Biochemist: The target is a CoA-binding protein from Alicyclobacillus: MPLSSDHEIANLLADTHTIAVIGVPDRPGTAPYEVASYQQSQGYRLFPINDQEKTVLGFQAKASLSDIREPIDVVDVFASPEDVPAIADAAIQARAKALWLQPGAHHPEAVRKAEAAGLTVVTDKCFMKEHRRLLSDLPM

The starting design is a 66-residue minibinder: MITIKIEIEVVDDLLIFTFLNEDGEELDAESLPDVPNTPEAVAEAIRNHGPALTRRILYRIFRRLQ

Predicted starting complex, target first:
């Protein structure tokens, strides 16, 4: 089952180091760009996936997940639901630890397949909003 | 009382934060890429990302102590 408790989501966010971000244009003001910019500001190591642009957020974009030569903790997905099954297949093939489906990217069959393959799934939640709510506001 | 020591070093443009117990044993660590070993770059990286990394690392450490 996808993560639904604050404790489970906070643990994932705290345990994450690398994020492959799918569906991010190099265009400030878009939701994917703002979320990826936030992740960078929080010290996550980002791999933007974009086969139409050479750079995103000052990073050299990768054309696909298969081009990433490091372990991937989270595949963060900005996509319409019809594109999610192929993305989930790619995340499974890349042996990512988790699949994060941003709002509007929920696909029940793709979620079930990712979980059956051993991935942790978060669905229909904004990474930035959850991170601000759960980790940035924690007392130190 | 828990005492945590933090070592910060740059190795090959990788800024490494290592959290240690009183005995010098590593509790947790995290790194930032693309940080040249100059005072200015290190200070900027710590200012920009240090609080966020420290929060996550301490969260993980204290989770293990419970």
């Amino acid at each position: 089952m996808p993560l639904s408790s604050d404790h489970e989501i906070a643990n994932l966010l705290a345990d994450t180091h690398t994020i492959a971000v799918i569906g991010v244009p190099d265009r400030p003001g878009t939701a994917p760009y703002e979320v990826a910019s936030y992740q960078q500001s929080q010290g996550y190591r980002l791999f933007p996936i974009n086969d139409q642009e050479k750079t995103v957020l000052g990073f050299q974009a990768k054309a696909s997940l298969s081009d990433i030569r490091e372990p991937i903790d989270v595949v963060d997905v900005f996509a319409s639901p019809e594109d999610v099954p192929a993305i989930a297949d790619a995340a499974i093939q890349a042996r990512a630890k988790a699949l994060w489906l941003q709002p509007g990217a929920h696909h029940p069959e793709a979620v079930r397949k990712a979980e059956a393959a051993g991935l942790t799934v978060v669905t229909d939640k904004c990474f930035m909003k959850e991170h601000r709510r759960l980790l940035s506001d924690l007392p130190m | 009382m828990i005492t945590i020591k933090i070592e910060i070093e740059v190795v090959d443009d990788l800024l490494i934060f290592t959290f240690l117990n009183e005995d010098g044993e590593e509790l947790d660590a995290e790194s930032l890429p693309d940080v040249p070993n100059t005072p200015e770059a290190v200070a900027e990286a710590i200012r920009n990302h240090g609080p966020a990394l420290t929060r996550r690392i301490l969260y993980r450490i204290f989770r293990r102590l419970q």

How does it sit?

Structural biologist: Every structure and binding outcome here is computed, with nothing measured. The binder's helix provides most of the interface, running from His49, beside target Ser41, through Arg56 and Tyr59 to Arg63, beside target Asn11 and Asp15. Its third strand adds Glu30 against target His17 and Leu32 against target Gly43.

Biochemist: The first round puts leucine in place of His49, histidine in place of Leu53, methionine in place of Arg60 and histidine in place of Arg63. Does the binder gain or lose affinity?

Structural biologist: It loses predicted affinity, and no reliable pose emerges. The original helix residues hydrogen-bond to target Ser41, Ala14 and Asn11, rest on Gly43 and pair with Asp15. Disrupting those polar links may matter, but no edit can be singled out.

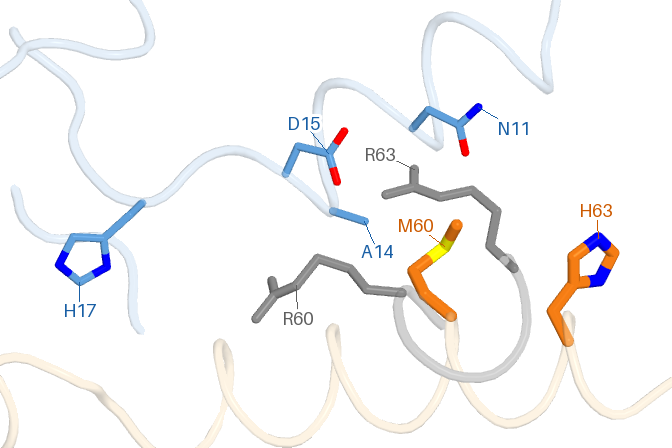
Methionine in place of Arg60 and histidine in place of Arg63 near target Asn11, Ala14 and Asp15, with old side chains gray, new ones orange and target residues blue. Only one of the repeated predictions is pictured each time, with dashes for its possible hydrogen bonds; the description keeps to bonds found in a majority of the models.

Biochemist: What follows from lysine in place of Arg63?

Structural biologist: Decline, in the prediction. Arg63 hydrogen-bonds to target Asn11 and forms a salt bridge with Asp15. Lysine keeps the charge, yet placement becomes uncertain, suggesting that arginine's reach and forked tip matter.

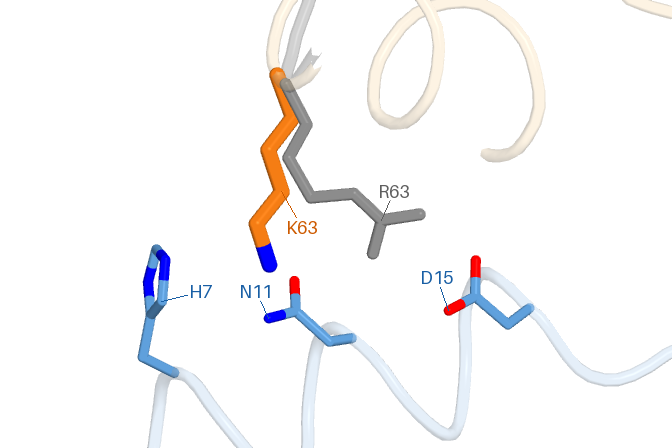
Lysine in place of Arg63, overlaid on the parent pose near target Asn11 and Asp15.

Biochemist: With lysine in place of Arg55, would the binder hold more firmly?

Structural biologist: No, it is predicted to hold about as before. This helix position keeps its hydrogen bond to the target's Ser136 backbone and its contact with Met140. An added bond to the Leu138 backbone brings no evident benefit, so the parent sequence stays.

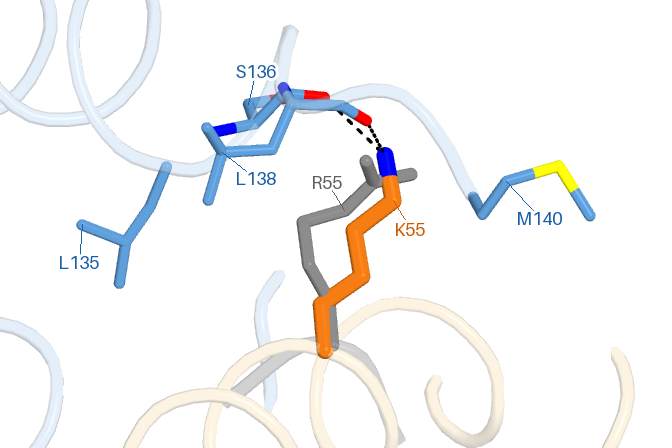
Lysine in place of Arg55, near target Ser136, Leu138 and Met140.

Biochemist: Is aspartate in place of Arg63 a gain or a loss?

Structural biologist: A predicted loss, with no dependable pose. A short acid replaces the salt-bridge partner of target Asp15, plausibly turning attraction into repulsion.

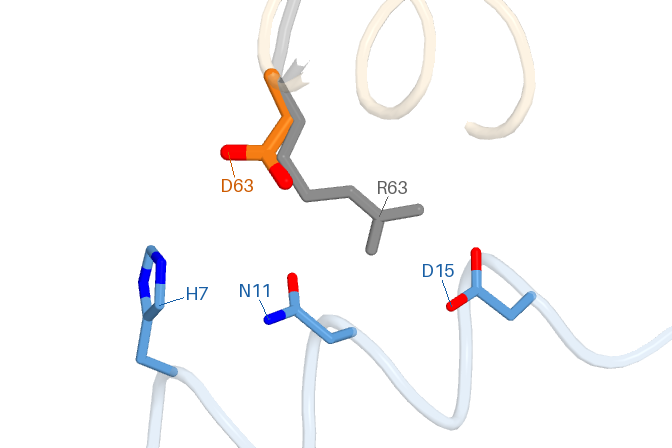
Aspartate in place of Arg63, overlaid on the parent pose near target Asn11 and Asp15.

Biochemist: Does arginine in place of Leu53 tighten or loosen binding?

Structural biologist: It loosens the modelled binding. Leu53 lies on the helix against target Gly43, where a long, charged side chain may fit poorly. The variant's own contacts are unresolved.

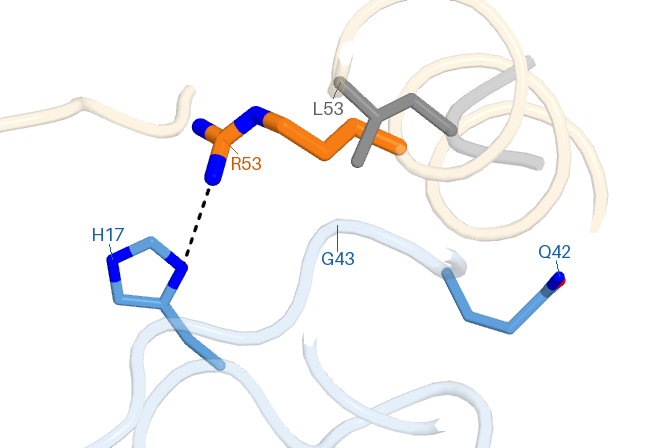
Arginine in place of Leu53, near target His17, Gln42 and Gly43.

Biochemist: With glutamate in place of Pro33 and proline in place of Leu58, is affinity gained or lost?

Structural biologist: Lost, as computed, and the pose is uncertain. Pro33, on the third strand, only grazes target Arg45, as Leu58 does target Met140. Those contacts explain little. Proline could distort the helix, though its effect isn't isolated.

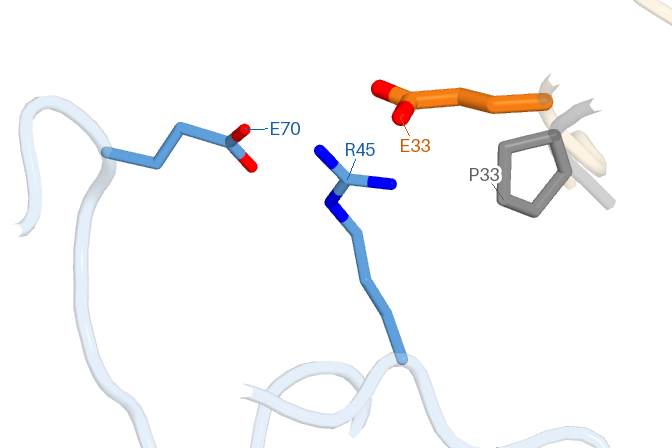
Glutamate in place of Pro33, overlaid on the parent pose near target Arg45 and Glu70.

Biochemist: A verdict on alanine in place of Arg56 with aspartate in place of Tyr59?

Structural biologist: Decline is the prediction. Arg56 lies against target Ala14, Tyr44 and Leu135 and bonds to the Gln42 backbone. Tyr59 covers target Ala10, Ala14 and Leu138 and bonds to Asn11. The variant has no settled placement, perhaps because two short side chains leave this largely nonpolar patch bare.

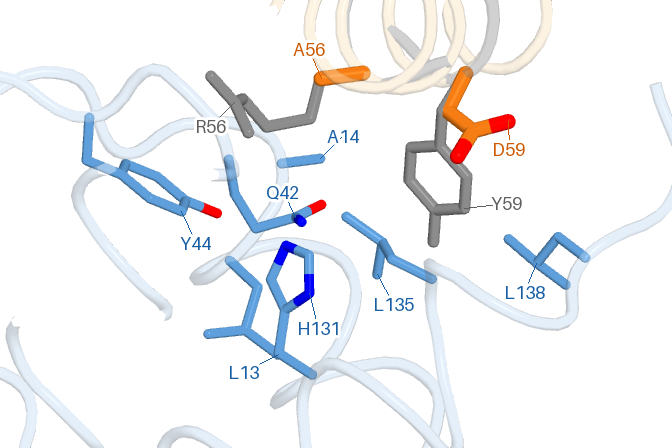
Alanine in place of Arg56 and aspartate in place of Tyr59, overlaid on the parent pose near target Ala14, Tyr44 and Leu135.

Biochemist: Would threonine in place of Tyr59 give a firmer hold?

Structural biologist: No, a weaker one is expected, and the binder cannot be placed reliably. Threonine keeps a hydroxyl, but probably lacks the length to reach target Asn11 and the surface to cover Ala10 and Ala14.

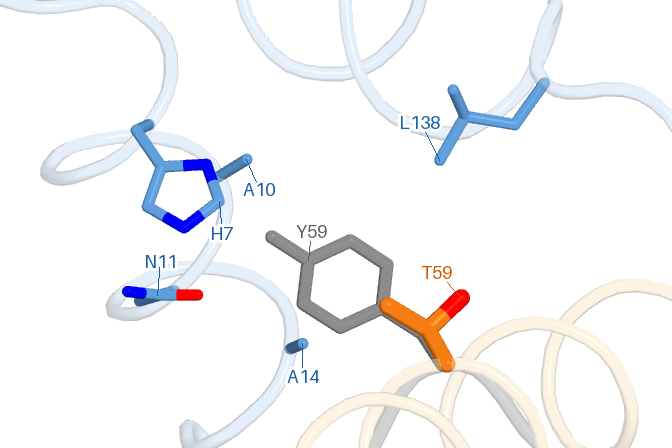
Threonine in place of Tyr59, overlaid on the parent pose near target Ala10, Asn11 and Ala14.

Biochemist: Is alanine in place of Ile57 a gain or a loss?

Structural biologist: A large predicted gain, making this the parent sequence. Neither side chain at this helix position steadily touches the target. Elsewhere, binder Tyr59 gains contact with target Leu135, while binder Glu30 and Arg55 lose their hydrogen bonds and Leu32 leaves target Gly43. That hardly explains the gain; a smaller residue may let the helix settle differently.

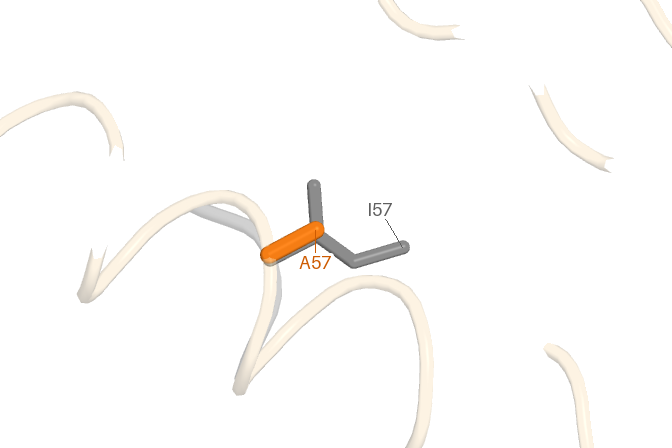
Alanine in place of Ile57, with no target residue close enough to draw.

Biochemist: With lysine in place of both His49 and Arg55, is binding tightened or loosened?

Structural biologist: Seemingly neither, as modelled, so neither edit is kept. Position 49 still touches target Ser41 but gives up its hydrogen bond there and its contacts with Gln40 and Gly43. Position 55 trades packing against target Ser136 for a bond to its backbone and contact with Met140.

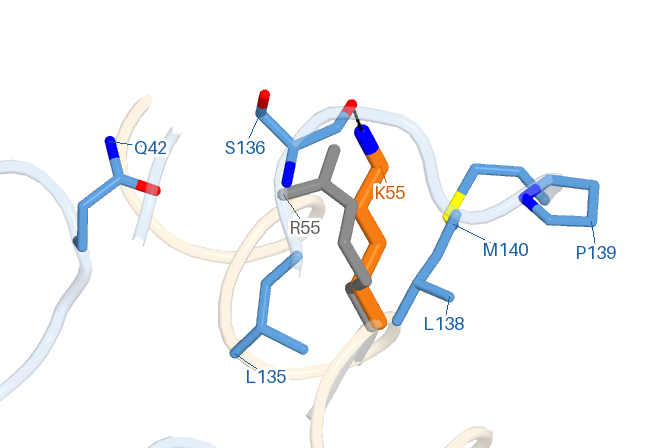
Lysine in place of Arg55, near target Ser136 and Met140.

Biochemist: Does aspartate in place of Glu9, with lysine in place of His49, gain or lose affinity?

Structural biologist: It gains predicted affinity, and both edits join the parent sequence. Position 9, on the first strand, makes no lasting target contact before or after. Lys49 again keeps only its packing against target Ser41, and binder Arg60 loses contact with target Asp15. The contacts offer no explanation, and neither edit earns sole credit.

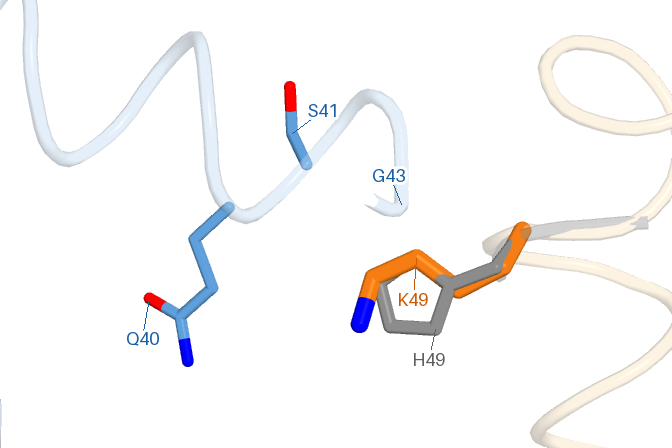
Lysine in place of His49, near target Gln40, Ser41 and Gly43.

Biochemist: This round has tyrosine in place of Leu14, lysine in place of Ser31, alanine in place of Pro33 and leucine in place of Phe62. In a word?

Structural biologist: Improvement, as computed, and all four carry forward. Tyr14, on the second strand, now brushes target Glu70, while Ala33 touches target Arg45 more lightly than proline does. Strand position 31 and helix position 62 remain without steady contact. Binder Tyr59 picks up target Leu138, which may help, but the edits' contributions can't be separated.

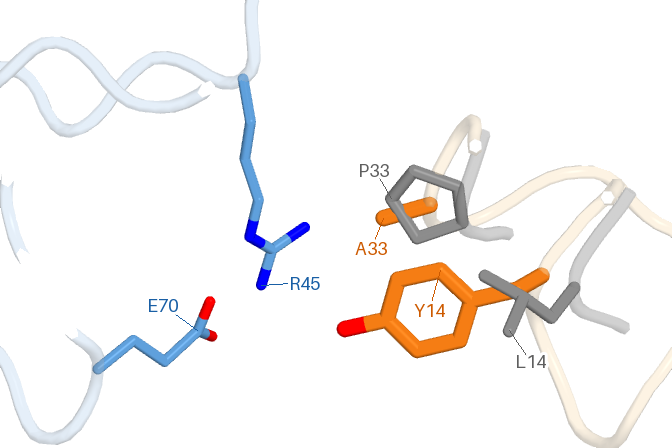
Alanine in place of Pro33 and tyrosine in place of Leu14, near target Arg45 and Glu70.

Biochemist: Would glycine in place of Asp13, with lysine in place of Arg55, hold more firmly?

Structural biologist: No, the expected hold is about the same, and the parent sequence stands. Loop position 13 has no stable target contact either way. Arg55 now only skims target Gln42, Leu135 and Met140. Lysine meets Met140 and bonds to the Ser136 and Leu138 backbones, without apparent reward.

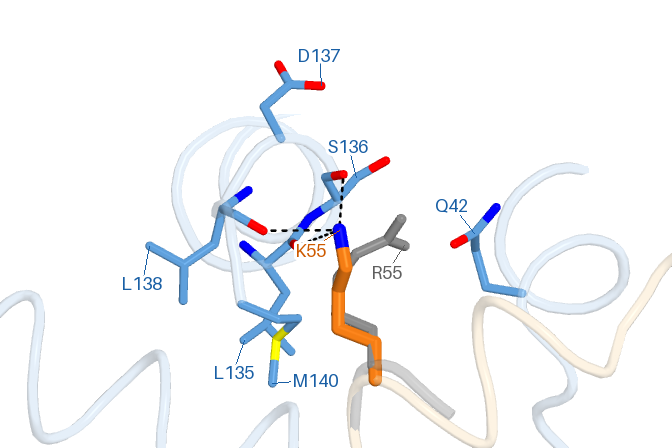
Lysine in place of Arg55, near target Gln42, Ser136, Leu138 and Met140.

Biochemist: Take alanine in place of Leu32, glutamate in place of Arg56, and phenylalanine in place of both Tyr59 and Arg63. Gain or loss?

Structural biologist: A large predicted loss, with no trustworthy pose. The edits shorten the side chain on target Gly43 and remove the groups that bond to target Gln42, Asn11 and Asp15. Phenylalanine keeps tyrosine's ring but lacks its hydroxyl, and glutamate reverses a charge. Any of these could contribute.

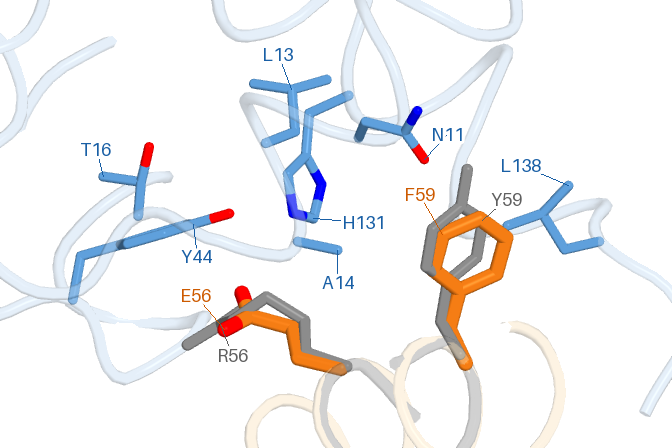
Glutamate in place of Arg56 and phenylalanine in place of Tyr59, overlaid on the parent pose near target Asn11, Ala14 and Tyr44.

Biochemist: On this parent sequence, does lysine in place of Arg55 alone tighten or loosen binding?

Structural biologist: Neither, by the look of the prediction, so arginine stays. Its glancing contacts give way to a hydrogen bond with the target's Ser136 backbone, which again seems to count for little.

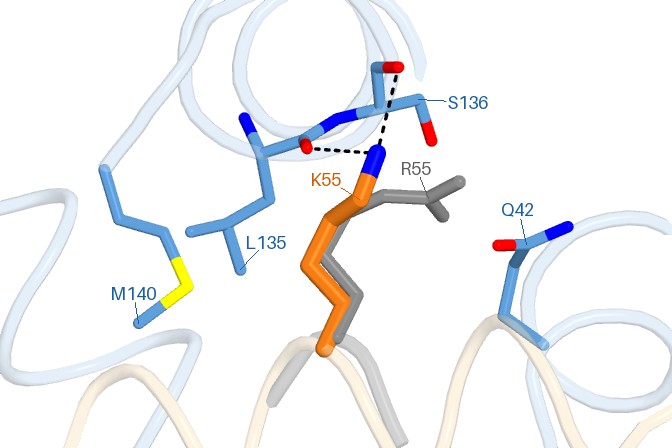
Lysine in place of Arg55, near target Gln42, Leu135, Ser136 and Met140.

Biochemist: Consider threonine in place of Glu30, asparagine in place of Ala33, phenylalanine in place of Arg55 and isoleucine in place of Arg56. Is affinity gained or lost?

Structural biologist: Predicted affinity falls sharply, and placement becomes unreliable. Ala33 and Arg55 have only faint contacts to lose, but Glu30 bonds to target His17 and Arg56 to the target's Gln42 backbone. Isoleucine's side chain cannot make that bond, so it is a suspect, though only one of four.

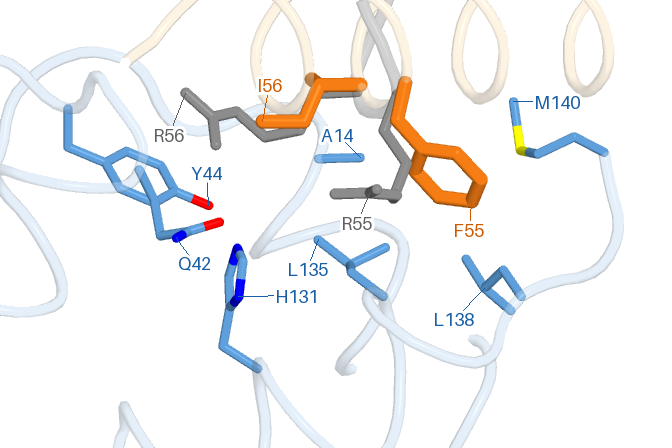
Isoleucine in place of Arg56 and phenylalanine in place of Arg55, overlaid on the parent pose near target Gln42, Tyr44 and Leu135.

Biochemist: A verdict on alanine in place of Glu30 with valine in place of Leu32?

Structural biologist: Decline, as modelled. The shorter strand residues lose the bond to target His17 and the packing against Gly43, probably for lack of reach. Binder Tyr59 also leaves target Leu138. New contacts from binder Lys31 to target His17 and binder Arg55 to target Ser136 apparently don't compensate.

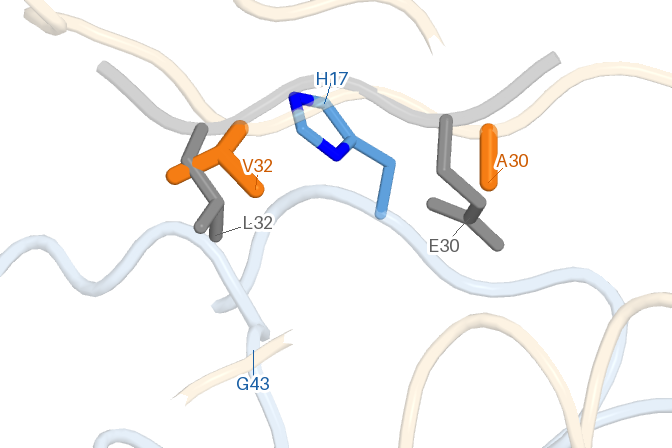
Alanine in place of Glu30 and valine in place of Leu32, near target His17 and Gly43.

Biochemist: Which design comes out best?

Structural biologist: The parent sequence from round twelve: MITIKIEIDVVDDYLIFTFLNEDGEELDAEKLADVPNTPEAVAEAIRNKGPALTRRALYRILRRLQ

It carries Asp9, Tyr14, Lys31, Ala33, Lys49, Ala57 and Leu62. Its predicted binding is far better than the starting design's, and its interface is modelled with confidence.

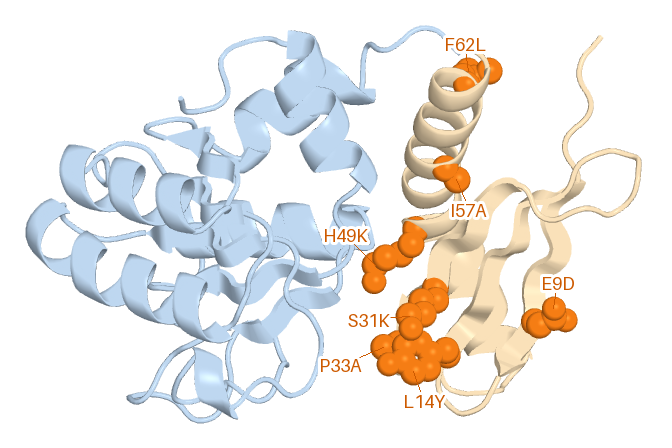
The final complex, with the target pale blue, the binder pale orange and side chains that differ from the start as orange spheres.

Biochemist: What does this target want from a binder?

Structural biologist: The predictions favor a helix with tyrosine at 59, covering the nonpolar patch around target Ala14 and bonding to Asn11, and arginine at 63, linking target Asn11 and Asp15. Binder Arg56 and Arg60 bond to the target backbone, while Glu30 and Leu32 reach target His17 and Gly43, although the evidence for these four comes from combined edits. Position 53 prefers leucine to arginine, and 55 accepts arginine or lysine. Alanine is strongly favored over isoleucine at 57, so residues without steady target contact deserve attention too.

The predictions argue against shrinking binder Tyr59, putting lysine or an acid at 63, or shortening Glu30 and Leu32 together. Less certainly, they also disfavor replacing Arg56 or putting proline at helix position 58.